The target is a response regulator transcription factor from Streptomyces, possibly a single domain of it.

Target sequence: MTTLPPARYGTPLTGRELQILVRIAQGRTYAQIAADLGLSTASVCTHVRRLLAKLGARDRAHAVGIGMRTGLIGSHAVIRPGRRWLA

Starting antibody Fv, with heavy chain (HC) and light chain (LC) each numbered sequentially: VH: QVQLVQSGAEVKKPGASVKVSCKASGYTFTGDDINWVRQAPGQGLEWMGWIDPEDGNTNYAQKVQGRVTMTADTSTSTAYMDLRSLRSDDTAVYYCARMLIAASSGNYDEKDVWGQGTTVTVSS VL: DIVMTQTPLSLSVTPGQPASISCKSSQSLLLLGNPVLLYWYLQKPGQPPQLLIYEASNRFSGVPDRFSGSGSGTDFTLKISRVEAEDVGIYYCMQNDKSPYTFGQGTKVEIK

All structures and binding effects described here are computed estimates that await confirmation by experiment.

The first variant carries LC S99D. This CDR-L3 serine forms a backbone-to-backbone hydrogen bond with target D36 and rests against target L37. In predicted binding, the advantage goes to the template, which for now is the starting design. The variant has no reliably modelled pose, so its contacts cannot be read. A carboxylate would plausibly be unwelcome between an acidic residue and a leucine.

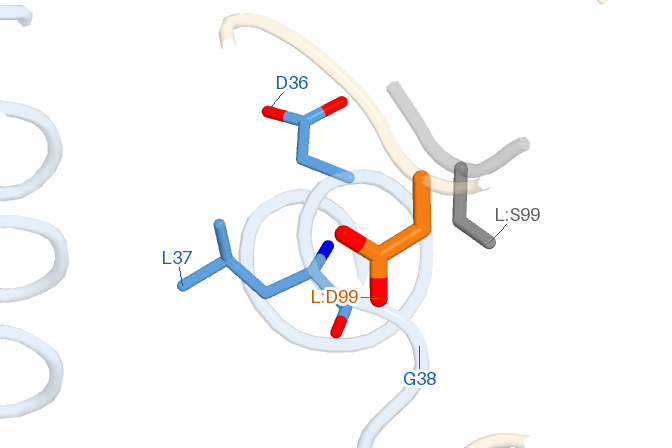
LC S99D beside target D36, L37 and G38, with the old side chain in gray, the new one in orange and target residues in blue. These views use one predicted model apiece and draw its polar contacts as dashes; a bond that most other predictions lack is treated as absent in the text.

HC S104D changes a CDR-H3 serine that lies against target L72. The likely effect is weaker binding, and the template stays. Again the complex cannot be modelled with confidence. Aspartate is costly to strip of water, and a leucine neighbour would offer little in return.

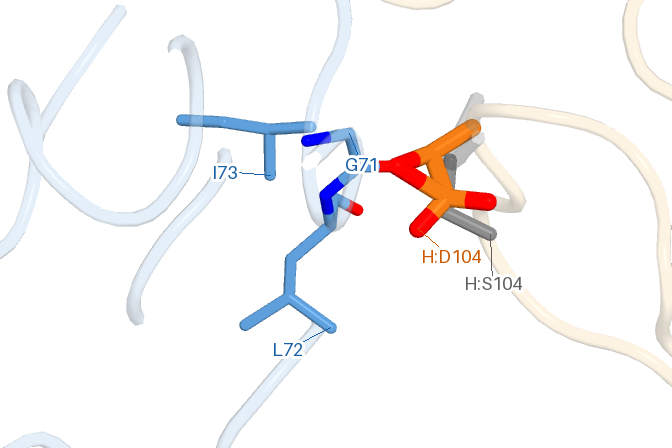
HC S104D with target G71, L72 and I73.

One position earlier, HC A103S adds a hydroxyl to an alanine that only grazes target G71 through G74. Predicted affinity holds about level, and the mutation is not kept. The serine finds no stable partner, and the pose shifts. HC A102 loses its contact with target L18, while hydrogen bonds from HC S105 to target G71 and from LC P35 to target Q26 disappear. The contacts do not explain why these losses cost so little.

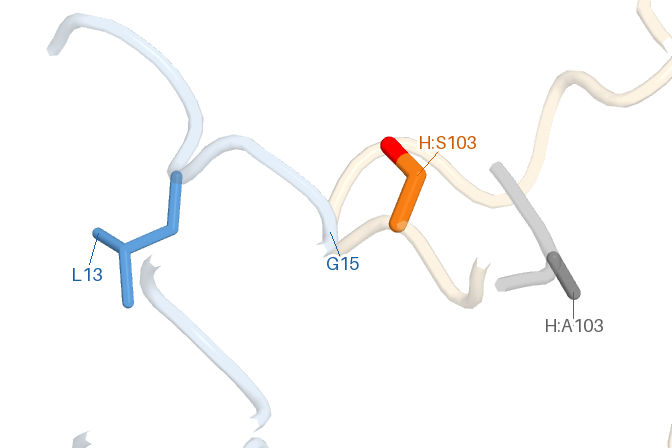
HC A103S with target L13 and G15, the old binder laid onto the new pose.

LC S99V returns to the serine that bonds to the backbone of target D36 and touches target L37. The predicted outcome is a large gain of affinity, and this variant becomes the template. The pose shifts, but valine keeps both interactions. A backbone hydrogen bond needs no particular side chain, so the benefit probably comes from setting a branched, nonpolar group against the leucine in place of a hydroxyl.

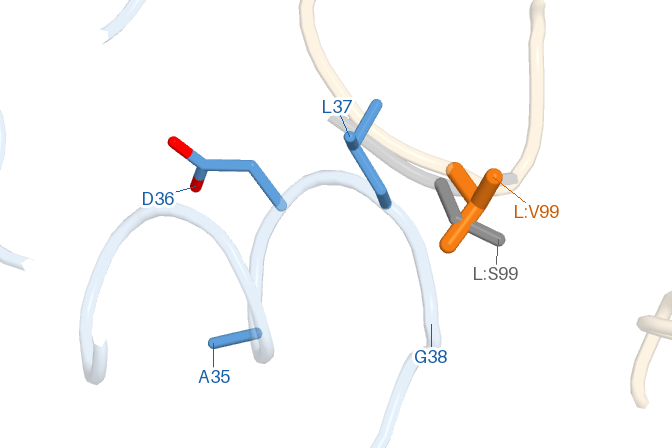
LC S99V with target A35, D36, L37 and G38.

LC F60E replaces a CDR-L2 phenylalanine that has no consistent contact with the target. The variant is predicted to be a much weaker binder than the template and is set aside. Glutamate makes no lasting contact either, although the pose moves. Direct contacts offer no explanation. The ring may support the antibody's own structure, or the added charge may act at a distance.

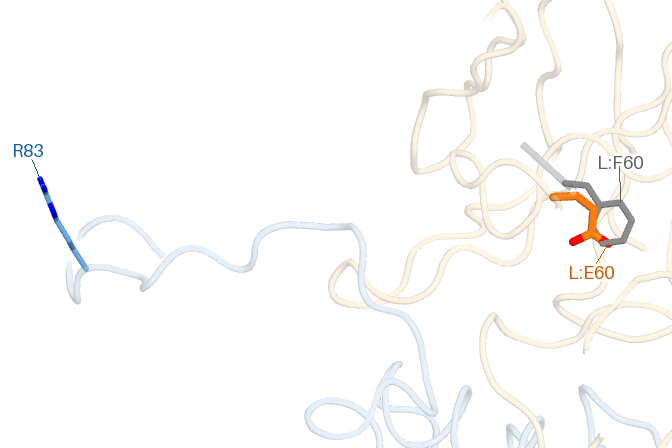
LC F60E with target R83.

In the same loop, LC N58M alters an asparagine that also lacks a stable target partner. The computed comparison of binding favors the template. Methionine reaches target H76, and the pose shifts. The new contact apparently fails to repay the rearrangement or the loss of a polar side chain.

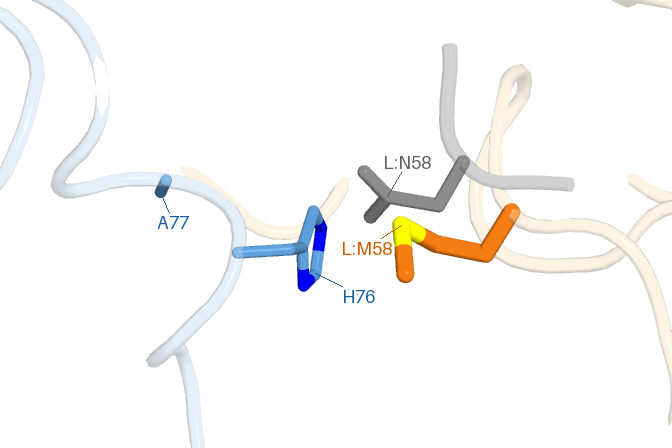
LC N58M with target H76 and A77.

HC D33M removes the CDR-H1 carboxylate that forms a salt bridge with target R16. Binding is expected to become much weaker, so the aspartate stays. No dependable pose emerges for the variant. Methionine cannot balance the arginine's charge, which suggests that the ion pair helps to anchor the complex.

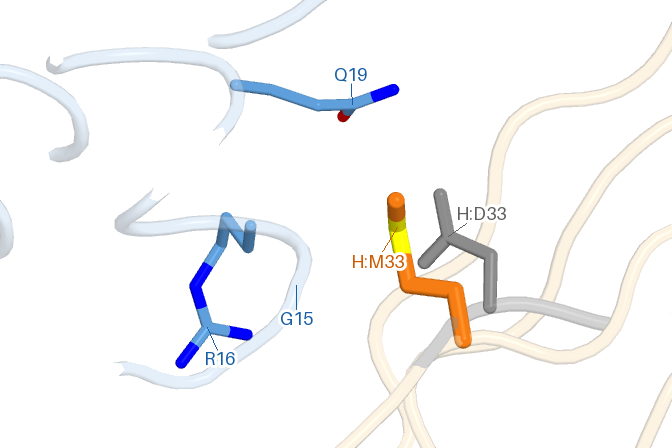
HC D33M with target G15, R16 and Q19.

HC N57Y places an aromatic ring in CDR-H2, where asparagine just brushes target L39. Predicted affinity falls sharply, and the template is retained. The variant's pose is too uncertain to interpret. Tyrosine may be too bulky here, since a light contact does not guarantee spare room.

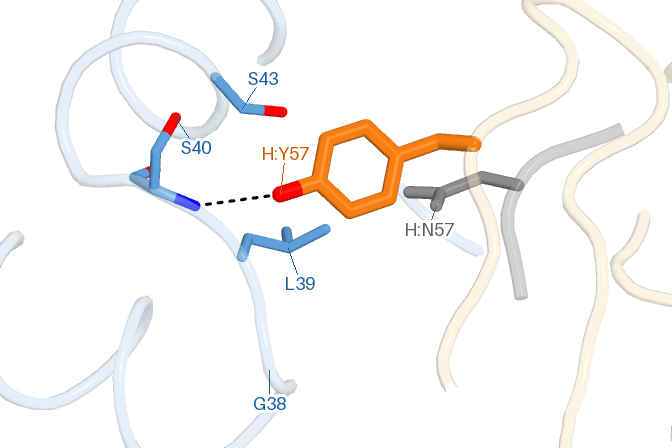
HC N57Y with target G38, L39, S40 and S43.

LC N58I puts a branched side chain in place of the CDR-L2 asparagine, which has no regular contact with the target. The prediction is a loss of affinity, leaving the template unchanged. Like methionine, isoleucine settles against target H76 in a shifted pose. Two differently shaped hydrophobic residues thus give the same result, suggesting that nonpolar contact with this histidine is not worth its cost.

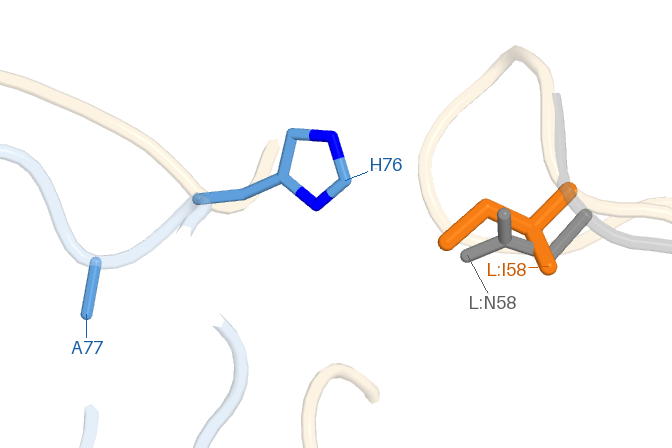
LC N58I with target H76 and A77.

LC P35Q exchanges a CDR-L1 proline that, in the current template, only skims target V22 and Q26. The variant is modelled as a stronger binder and becomes the new template. Glutamine lies against target V22, I73 and G74 and hydrogen-bonds to the backbone of G74. Nearby, LC L32 gains contacts with target A25 and Q26. The longer side chain seems to suit a surface that mixes nonpolar groups with exposed backbone, and removing the proline ring may also let the loop fit more closely.

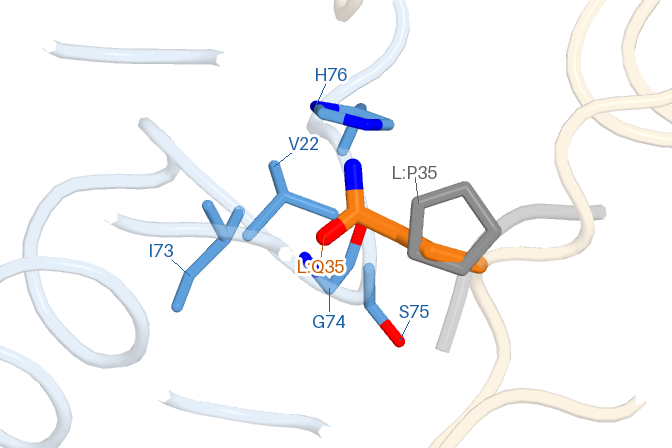
LC P35Q with target V22, I73, G74, S75 and H76.

LC L37V shortens a CDR-L1 leucine that makes only glancing contact with target R23 and Q26. In predicted binding, the template has a large advantage and is kept. Valine has no persistent target contact, and changes appear across the heavy chain. HC N59 gains packing and a hydrogen bond with target G38, and HC A102 meets target Q19. However, the HC G31 hydrogen bond to target G15, the HC D52 salt bridge to target R16 and the HC I101 contact with target L18 are all lost. The leucine may therefore help to position the surrounding loops, despite touching so little itself.

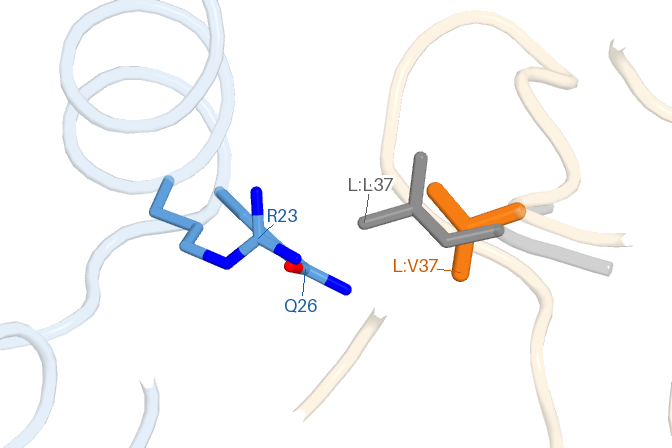
LC L37V with target R23 and Q26.

HC A102I enlarges the CDR-H3 alanine that sits against target L18. Binding is likely to be neither stronger nor weaker, and the mutation is not carried forward. Isoleucine touches target L18, Q19 and V22, and LC D97 gains a salt bridge with target R23. Meanwhile, HC I101 loses target G15 and L18, and LC Q35 loses target I73. The larger residue appears mostly to redistribute packing among its neighbours.

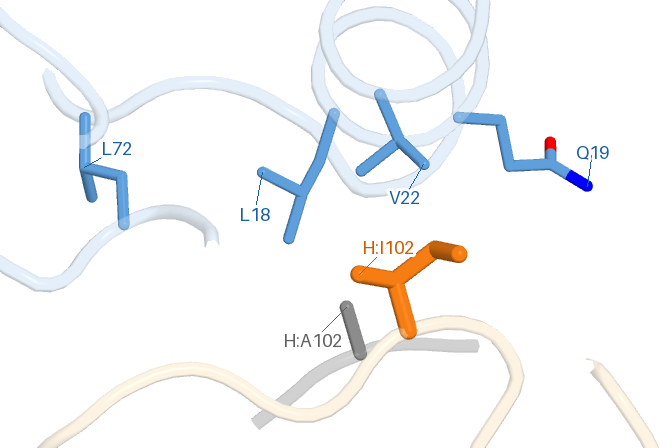
HC A102I with target L18, Q19, V22 and L72.

LC V99A trims the valine that touches target L37 and bonds through its backbone to target D36. Computed affinity drops steeply, so valine remains. Alanine preserves the hydrogen bond but loses the leucine contact, and a new bond from HC N59 to the backbone of target L37 does not compensate. Taken with serine and aspartate, this result suggests that the position needs a nonpolar side chain large enough to cover the leucine.

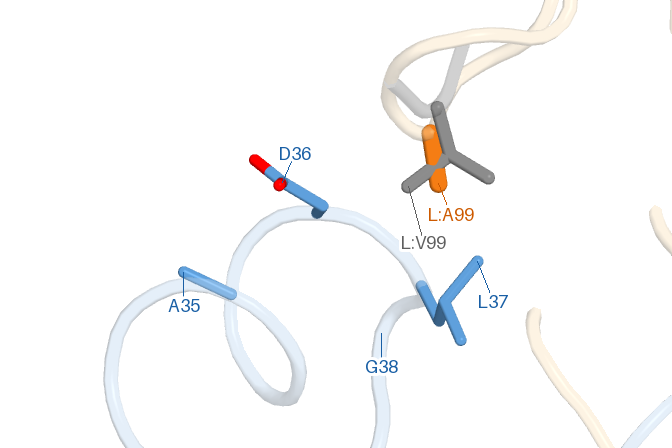
LC V99A with target A35, D36, L37 and G38.

HC D33S puts a small, neutral, polar residue in place of the aspartate paired with target R16. A large loss of affinity is predicted, and the template stands. Serine still hydrogen-bonds to the arginine, but the pose shifts. New interactions link HC S105 to the backbone of target T70, LC L31 to target V22 and LC D97 to target R23, while LC L32 loses target Q26 and LC Q35 loses target I73. Since both serine and methionine fare badly, the negative charge is probably what matters, and a neutral hydrogen bond is a poor substitute.

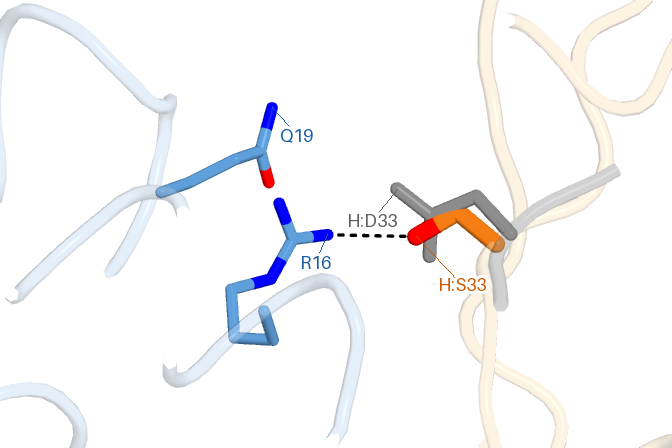
HC D33S with target R16 and Q19.

HC A102Y introduces an aromatic side chain at the alanine that contacts target L18. The variant is predicted to bind more strongly and takes over as the template. Tyrosine lies against target V22 and I73 and hydrogen-bonds to the backbone of G74. HC S104 gains packing and a hydrogen bond with target L72, and HC S105 gains a backbone bond with target G71. In exchange, HC I101 loses target L18, LC L32 loses target Q26 and LC Q35 loses target I73. Because isoleucine gave no advantage, added bulk alone is an unlikely explanation. Tyrosine's long ring and polar tip may be what draws CDR-H3 against this target loop.

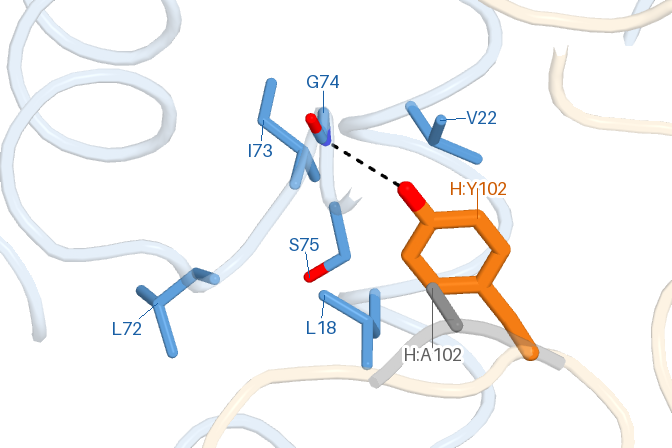
HC A102Y with target L18, V22, L72, I73, G74 and S75.

LC N96S shortens a CDR-L3 asparagine that is in marginal contact with target R23. Predicted binding strongly favors the template, which is retained. Serine touches the arginine just as lightly, but the pose shifts, separating LC L32 from target V22 and LC Q35 from target S75. The local contact does not account for the result. The asparagine may instead help to hold the light-chain loops in shape.

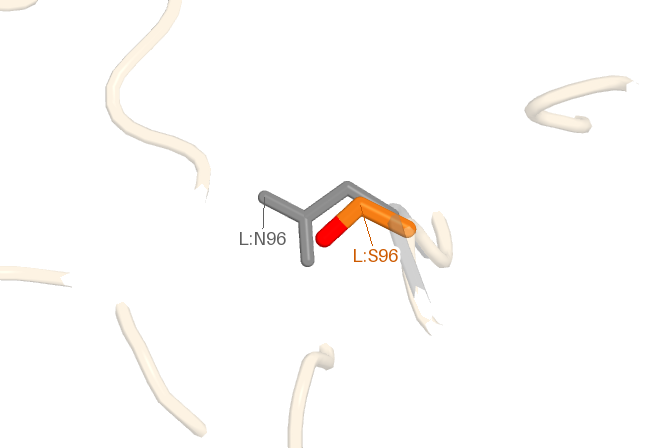
LC N96S, with no target residue close enough to be drawn.

The best design overall combines LC S99V/P35Q with HC A102Y. It is predicted to bind far better than the starting antibody, and its interface is modelled with confidence.

Final sequence: VH: QVQLVQSGAEVKKPGASVKVSCKASGYTFTGDDINWVRQAPGQGLEWMGWIDPEDGNTNYAQKVQGRVTMTADTSTSTAYMDLRSLRSDDTAVYYCARMLIYASSGNYDEKDVWGQGTTVTVSS VL: DIVMTQTPLSLSVTPGQPASISCKSSQSLLLLGNQVLLYWYLQKPGQPPQLLIYEASNRFSGVPDRFSGSGSGTDFTLKISRVEAEDVGIYYCMQNDKVPYTFGQGTKVEIK

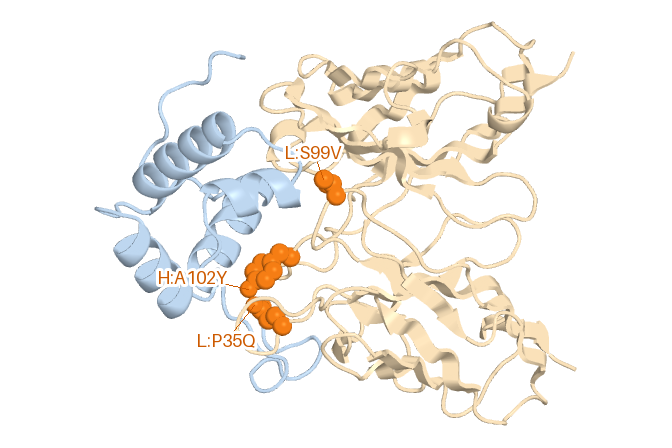
The whole final complex, with the target in pale blue, the binder in pale orange and the side chains that differ from the start as orange spheres.

Against this target, the predictions favor an acidic anchor at target R16, supplied by HC D33 and joined by HC D52, with HC W50 packed alongside. LC D97 similarly pairs with target R23 and R28, although no variant tests it. At target L37, they favor a branched nonpolar residue, LC V99, whose backbone bonds to target D36. The surface formed by target V22 and the G71 to S75 loop suits side chains that can both pack and hydrogen-bond to exposed backbone, as HC Y102 and LC Q35 do, supported by HC S104, HC S105 and LC L32.

The predictions argue against neutralizing HC D33, shrinking LC V99, placing aspartate at LC 99 or HC 104, putting tyrosine at HC 57, and reaching for target H76 with a hydrophobic residue at LC 58. They also favor keeping LC L37, F60 and N96, which touch the target little or not at all, yet carry a large predicted cost for the replacements tried.